The starting design is an antibody Fv set against a MazG-like nucleotide pyrophosphohydrolase family protein, or possibly one domain of it. The structures and all changes in binding described here come from a model, with nothing tested at the bench.

Target: MAVRPTEKWRHDADVLWRRPEPLLELIDEAFGAFEGEVAGLGEDPDDEKVFDVIRRVVVELNVLDQEHGAAFDEVDRADLCAYIEEVLTEHGIDLPALAERRGIKPSEITDEWREW

Starting design: VH: EVQLQESGPSLVKPSQTLSLTCSVTGDSISGNQLSWIRKFPGNKLEYMGYILKKGYALYHPSLKSRISITRDTSKNQHYLQLSSVTTEDTATYYCANLARGYWGEGTLVTVSA VL: DIVLTQSPATLSVTPGDSVSLSCRASQSVGSRLHWYQQKSHESPRLLIKYAKYLESGIPSRFSGSGSGTDFTLSINSVETEDFGMYFCQQTPGDDYTFGGGTKLEIK

This is the structural model for those sequences.
């Protein structure tokens, strides 16, 4: 079961001063919307619908990062990307196959839109 | 301080392409996402689309077939093109940085024969 | 295809009254609902993000509440500078829509 990066971050004192609770709440809202959209994809969704869901959460994180002055460091970005991938995989999305059809690596499923 | 200023023609004929420029001072456009929004007579607002820091544009689905948002980072400018305009495209057009809360003053464009 | 319906279309009040403006979404938007004010001849001004977070510089008489499909903007003790148009907006990533607006006018 995927664990949101915000749960980890709330327990890490070295991170809390950079990401105050209001920001963490907004990230949780973005992930809640993402999780709901992934659960709503149904069985065997069109590739473009999967990428639309990915794009929406990535773009919302762009906005949150910009509002808070580049809030995410390299470890945070890895955590966010890994979480997105994990949620998709848990709901039956075959990321290697999806990525191959798109001509990208599985680790690049967020890259087209990600600005954090 | 950061300023956004829209410019372009105030009158466009039906079927032509509406072209607007957003000039940004006080900040670099390569570090920011910028949006285009329009306000119709009757005070309705419509979000049109925006351009990512990477230069990729994302459009509202209702406009996707006739809208183009581009930029020139060397001039620190964003551009809106809306093709095949009709009188229904008469509106005040704004560029904005929604994340930072900065809006231009808006420019009224009238589409009339 | 999310439609935001604002009510009432016009709200006439006396300065000092407290008021509530409604925004209803055709399907759930979680808390991803924002409120803007626009006065005549001015650009829109963001008041509240994510249903409840007051923007910097916005007076504390403004507050927001709701989630899912039903949202409320409240103004405690309306001041003369508060008259104008109020819009709700939803943002599921890159699919933004605005409500039709509520005009707050002097009685």
């Amino acid at each position: 079961m995927a664990v949101r990066p915000t749960e980890k971050w709330r327990h890490d004192a070295d991170v809390l001063w950079r990401r105050p609770e209001p920001l963490l709440e907004l990230i949780d809202e973005a992930f809640g919307a993402f999780e709901g959209e992934v659960a709503g994809l149904g069985e065997d969704p069109d590739d473009e619908k999967v990428f639309d869901v990915i794009r929406r959460v990535v773009v919302e994180l762009n906005v949150l990062d910009q509002e808070h002055g580049a809030a995410f460091d390299e470890v945070d970005r890895a955590d966010l990307c890994a979480y997105i991938e994990e949620v998709l995989t848990e709901h039956g999305i075959d990321l290697p196959a999806l990525a191959e059809r798109r001509g990208i690596k599985p680790s690049e499923i967020t890259d087209e839109w990600r600005e954090w | 301080e950061v300023q956004l200023q829209e410019s372009g023609p105030s009158l466009v004929k039906p079927s032509q392409t509406l072209s607007l420029t957003c000039s940004v001072t006080g900040d670099s456009i390569s570090g920011n996402q910028l949006s285009w929004i329009r306000k119709f007579p009757g005070n309705k607002l419509e979000y049109m689309g925006y351009i990512l820091k990477k230069g990729y544009a994302l459009y509202h689905p209702s406009l996707k077939s006739r809208i183009s948002i581009t930029r020139d980072t060397s001039k620190n400018q964003h551009y809106l093109q809306l093709s095949s305009v009709t009188t229904e495209d008469t509106a005040t057009y704004y560029c904005a940085n929604l994340a930072r809360g900065y809006w231009g003053e808006g420019t009224l464009v009238t589409v009339s024969a | 295809d999310i439609v935001l319906t604002q009510s009432p279309a016009t709200l006439s009040v006396t300065p000092g009254d407290s008021v509530s403006l409604s925004c209803r979404a055709s399907q759930s938007v979680g808390s991803r609902l924002h409120w803007y004010q626009q006065k005549s001849h001015e650009s829109p001004r963001l008041l509240i993000k994510y249903a409840k977070y007051l923007e910097s510089g916005i007076p504390s008489r403004f507050s927001g509440s709701g989630s899912g499909t039903d949202f409320t903007l409240s103004i405690n003790s309306v001041e003369t500078e508060d008259f104008g148009m109020y819009f709700c907006q939803q943002t599921p990533g890159d699919d933004y829509t605005f409500g039709g607006g509520t005009k707050l006018e002097i009685k």

Numbering runs sequentially along each chain. Binder residues are marked heavy or light, and all others belong to the target.

The light chain meets a largely acidic, helical surface. Light R32 forms a salt bridge with E60, light K49 with E67, and light D94 with R55. Light S31 and light Y53 hydrogen-bond to E29 and E25, while light Y50 lies against L26 and L64. Heavy N32 and heavy A99 meet Q66, heavy Y50 rests on V59, and heavy CDR-H2 holds the target's tail from D111 to E115. This design is the first baseline.

## Mutant 1

Q: Is L to M at heavy position 52 predicted to make this a better binder?

A: Yes, and it becomes the baseline. Both side chains at this CDR-H2 position lie against W113 and E115, and heavy Y50 loses its hold on V59. Flexible methionine may fit the tail more comfortably, but the contacts show no clear cause.

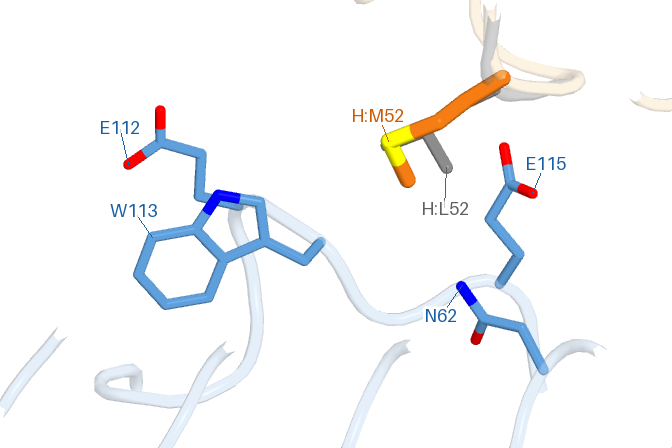
L to M at heavy 52 near N62, E112, W113 and E115, with the old side chain gray, the new one orange and target residues blue. Only one of the repeated predictions is pictured each time, with dashes for its possible hydrogen bonds; a bond that most other predictions lack is treated as absent in the text.

## Mutant 2

Q: Is G to D at light position 93 predicted to enhance affinity, reduce it or leave it alone?

A: Reduce it, by a lot, so the baseline stays. The CDR-L3 glycine grazes R56, V59 and E60, whereas the mutant cannot be placed reliably. Aspartate probably crowds a tight spot and brings negative charge near E60.

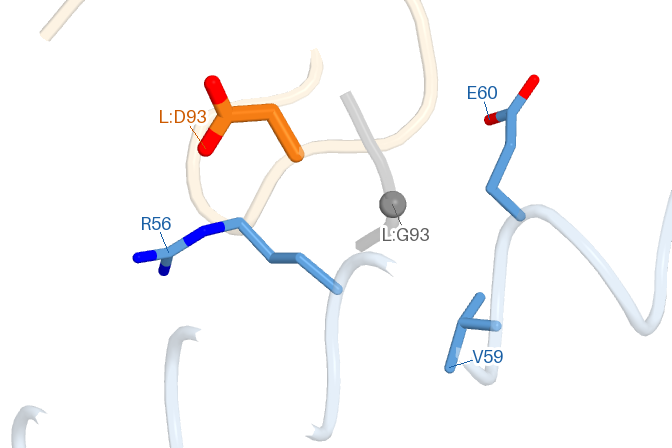
G to D at light 93, overlaid on the earlier pose, with R56, V59 and E60.

## Mutant 3

Q: Will the modelled target be bound less tightly after A to L at heavy position 99?

A: No, more tightly, and the swap is kept. Alanine in CDR-H3 reaches only Q66, while leucine spans V63, Q66 and E67, likely burying more of the helix. Heavy K53 also settles against Q66, and light R32 gains salt bridges with E29 and E60.

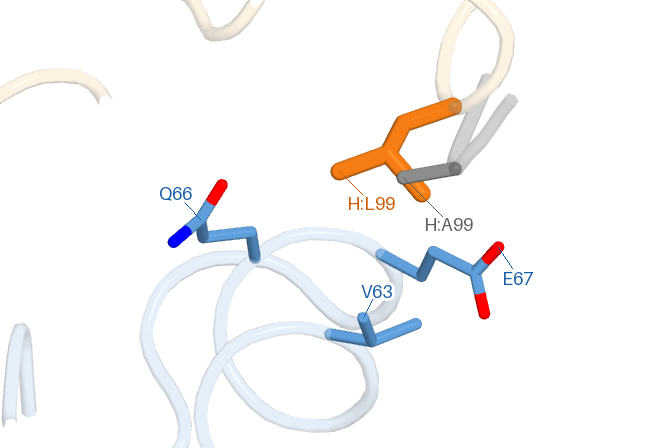
A to L at heavy 99, with V63, Q66 and E67.

## Mutant 4

Q: Do Y to H at heavy position 50, L to M at heavy 58 and D to W at light 94 together improve predicted binding?

A: No, they make it far worse, and all are dropped. Beforehand, both CDR-H2 residues brush V59, heavy L58 also brushes R55, and light D94 in CDR-L3 pairs with R55. Afterward, no dependable pose emerges. Trading a salt bridge for a bulky ring is a plausible cause, but no swap is tested alone.

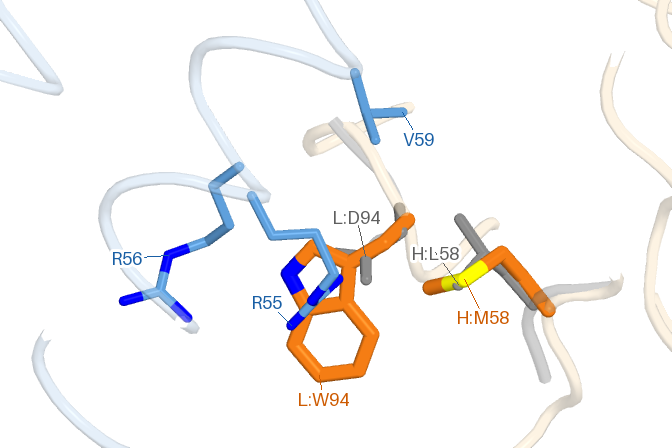
D to W at light 94 and L to M at heavy 58, with R55, R56 and V59.

## Mutant 5

Q: How does the model classify the combination of G to L at heavy position 31, Q to M at heavy 33 and P to T at light 92?

A: As affinity-enhancing, and all three carry forward. In CDR-H1, heavy L31 grazes Q66, where glycine made no lasting contact. Heavy M33 rests on V63, whereas glutamine only brushed V63 and Q66. In CDR-L3, light T92 gives up proline's faint touch on E60. Heavy K54 and heavy Y56 lose hydrogen bonds to E112, and heavy K53 leaves Q66. No single swap can take the credit.

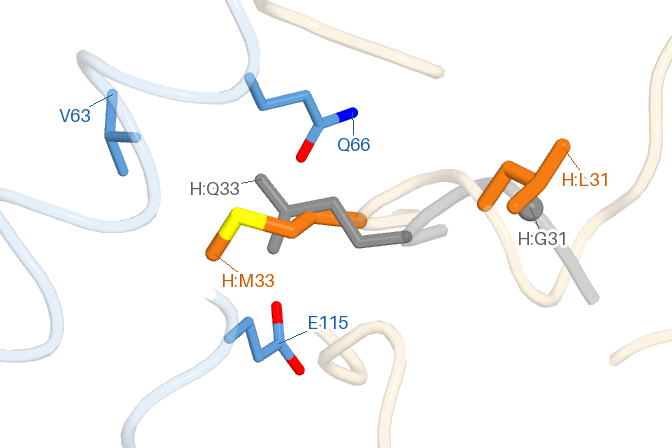
Q to M at heavy 33 and G to L at heavy 31, with V63, Q66 and E115.

## Mutant 6

Q: Is the target expected to be held less tightly after S to G at light position 31?

A: Yes, much less, so serine stays. This CDR-L1 residue hydrogen-bonds to E29 through both backbone and side chain, and glycine keeps neither bond. Light Y50 also loses its hydrogen bond to E67, and light D94 ends up near the like-charged D52. The serine seems to help hold the light chain in register.

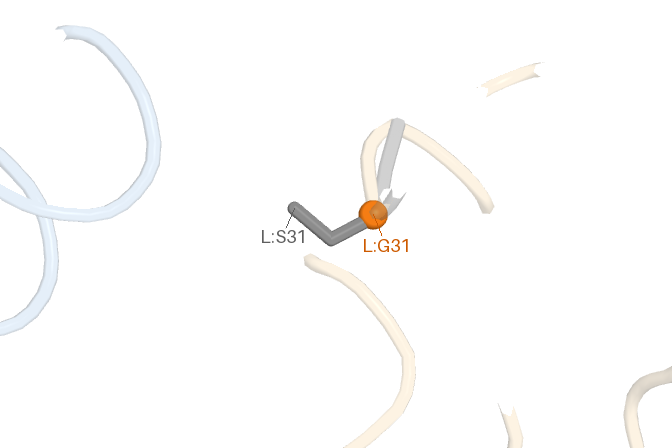
S to G at light 31, with the old binder overlaid on the new pose and no target residue close enough to draw.

## Mutant 7

Q: Does M to E at heavy position 33 give a better binder in the model?

A: No, a worse one, and the baseline stands. Glutamate trades methionine's contact with V63 for a hydrogen bond to Q66, but it sits near E115. Repulsion between the two acids probably outweighs the new bond.

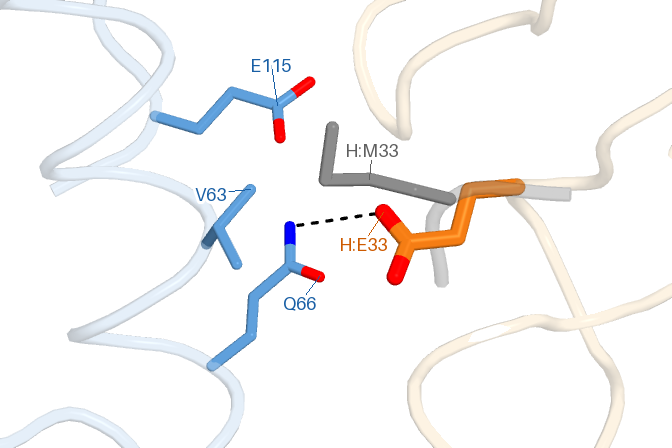
M to E at heavy 33, with V63, Q66 and E115.

## Mutant 8

Q: Is G to A at heavy position 101 computed to be affinity-enhancing, affinity-reducing or neutral?

A: Affinity-enhancing, and it joins the baseline. Neither residue keeps contact with the target, though heavy K53 gains a hydrogen bond to Q66. Alanine may stiffen CDR-H3, but the contacts leave the gain largely unexplained.

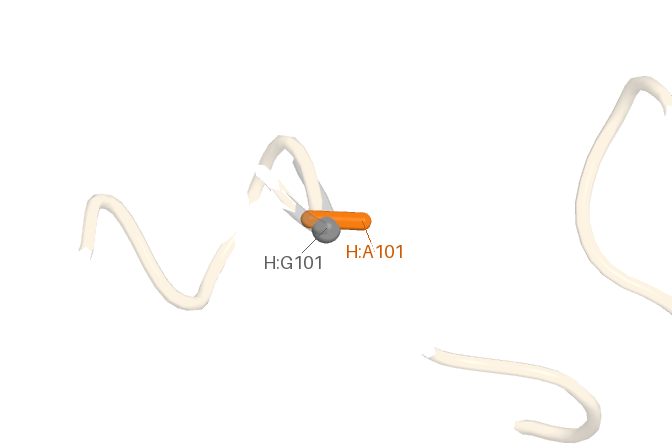
G to A at heavy 101, with no target residue near enough to show.

## Mutant 9

Q: Will predicted binding loosen after Y to M at light position 50?

A: Yes, greatly, so the swap is discarded. The CDR-L2 tyrosine lies against L26 and E67 and hydrogen-bonds to E67. Methionine keeps only L26, and heavy L31 and heavy K53 lose their hydrogen bonds to Q66. Tyrosine appears to brace two helices at once.

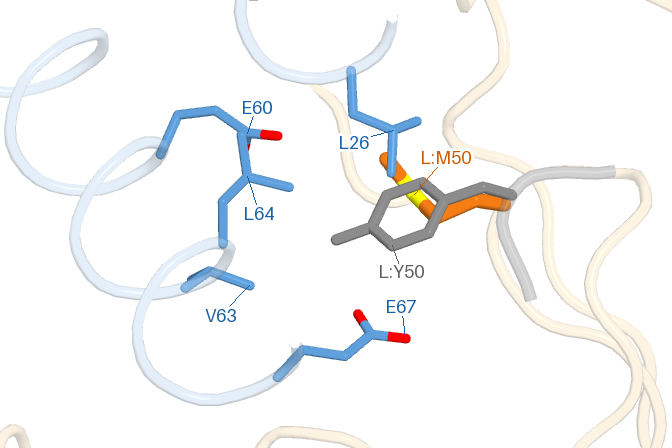
Y to M at light 50, with L26, E60, V63, L64 and E67.

## Mutant 10

Q: Does Y to I at light position 50 make a better predicted binder?

A: No, a far worse one, and tyrosine stays. Isoleucine keeps L26 and picks up H68, but loses E67, while the backbone bond from heavy L31 to Q66 disappears. A short, branched side chain seems a poor substitute for a flat ring with a polar tip.

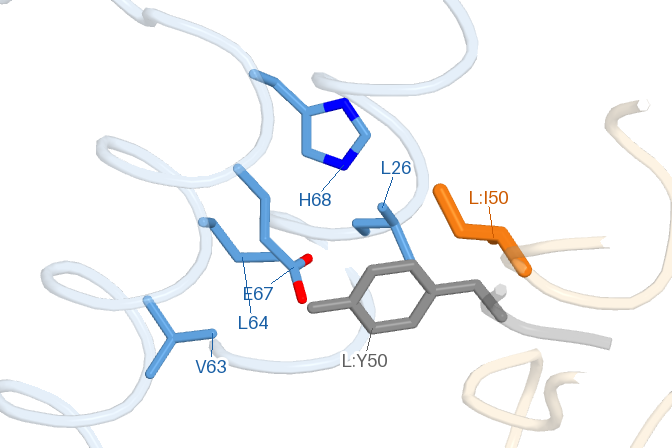
Y to I at light 50, with L26, V63, L64, E67 and H68.

## Mutant 11

Q: How should Y to L at light position 50 be classified for predicted affinity?

A: As strongly affinity-reducing, leaving the baseline unchanged. Leucine holds only L26. Light R32 picks up a salt bridge with E67, but the same two hydrogen bonds to Q66 vanish as with methionine. All three nonpolar replacements keep L26 and lose E67, suggesting that hydrophobicity alone is not enough here.

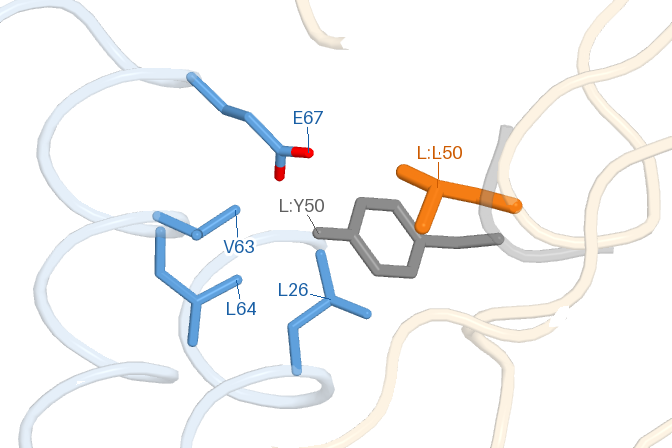
Y to L at light 50, with L26, V63, L64 and E67.

## Mutant 12

Q: Will the modelled grip weaken after R to K at light position 32?

A: No, it is about equal, and the baseline keeps arginine. In CDR-L1, arginine pairs with E29 and E60 and hydrogen-bonds to the L26 backbone. Lysine holds only E60, which may suffice here. Light Y50 also loses its hydrogen bond to E67, hinting that this bond is not the whole of that tyrosine's value.

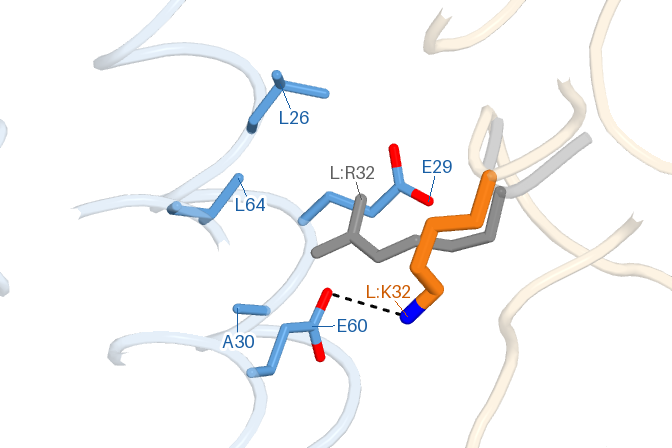
R to K at light 32, with L26, E29, A30, E60 and L64.

## Mutant 13

Q: Is M to Q at heavy position 33 expected to improve the binder?

A: Yes, and the restored glutamine enters the baseline. Methionine rests against N62 and V63, while glutamine only skims V63, Q66 and E115. Some hydrogen bonds to Q66 go, but heavy M52 regains W113 and heavy K54 bonds to the E112 backbone again. Glutamine may let CDR-H2 seat better on the tail, without glutamate's repulsion. The gain in mutant 5 may therefore have come from its other swaps.

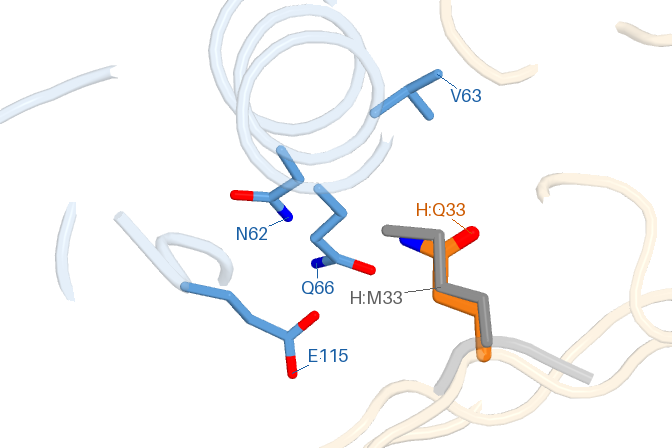
M to Q at heavy 33, with N62, V63, Q66 and E115.

## Mutant 14

Q: On this baseline, is R to K at light position 32 predicted to be enhancing, reducing or neutral?

A: Affinity-reducing, so arginine remains. Lysine again keeps E60 and gives up E29 and the L26 backbone, but this time light K49 also loses its salt bridge with E67. Arginine's broad head can serve several partners, and the cost of losing it seems to depend on the rest of the interface.

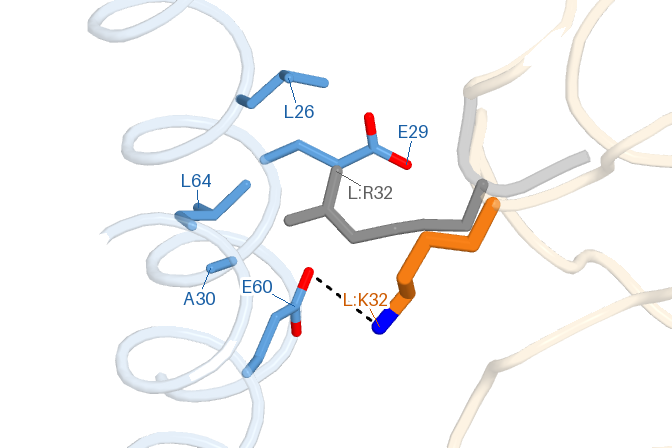
R to K at light 32 on the updated baseline, with L26, E29, A30, E60 and L64.

## Mutant 15

Q: Will the target be bound less tightly, by prediction, after L to A at heavy position 99?

A: Yes, and leucine is retained. Alanine keeps Q66 but loses V63 and E67, and heavy K54 slips from E112 and W113. This mirrors mutant 3, supporting the idea that leucine fills useful space against the helix.

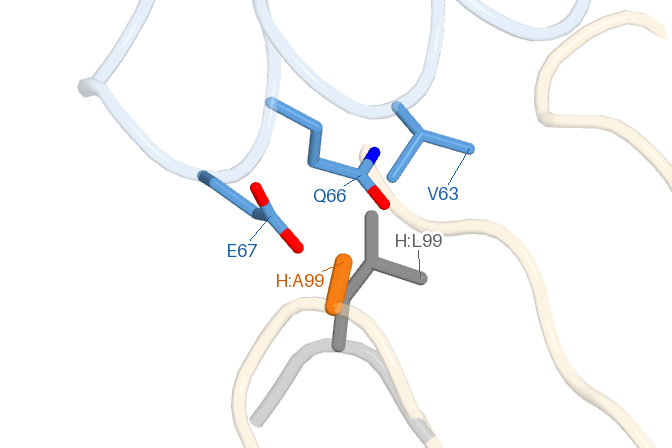
L to A at heavy 99, with V63, Q66 and E67.

## What the target asks of a binder

The best design is mutant 13, with a confidently modelled interface and far better predicted binding than the start. It differs from the start at heavy L31, heavy M52, heavy L99, heavy A101 and light T92.

Final design: VH: EVQLQESGPSLVKPSQTLSLTCSVTGDSISLNQLSWIRKFPGNKLEYMGYIMKKGYALYHPSLKSRISITRDTSKNQHYLQLSSVTTEDTATYYCANLLRAYWGEGTLVTVSA VL: DIVLTQSPATLSVTPGDSVSLSCRASQSVGSRLHWYQQKSHESPRLLIKYAKYLESGIPSRFSGSGSGTDFTLSINSVETEDFGMYFCQQTTGDDYTFGGGTKLEIK

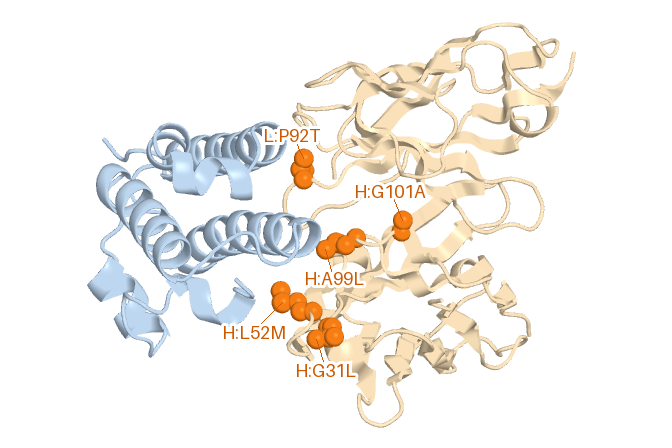
The whole final complex, with the target pale blue, the binder pale orange and side chains that differ from the start as orange spheres.

On the light chain, the predictions favor serine at 31 to hydrogen-bond with E29, arginine at 32 to span E29 and E60, and tyrosine at 50 to link L26 with E67. Light K49 and light D94 add salt bridges to E67 and R55, though neither is tested alone.

On the heavy chain, they favor leucine over alanine at 99 against V63, Q66 and E67, methionine at 52 against W113 and E115, and neutral, polar glutamine at 33. Alanine at 101 helps without touching the target. Heavy K53, heavy K54 and heavy Y56 complete the hold on the tail, much of it through hydrogen bonds.

The predictions argue against acids at heavy 33 or light 93, near E115 and E60 respectively, against nonpolar chains in place of the ring at light 50, and against removing the side chain at light 31.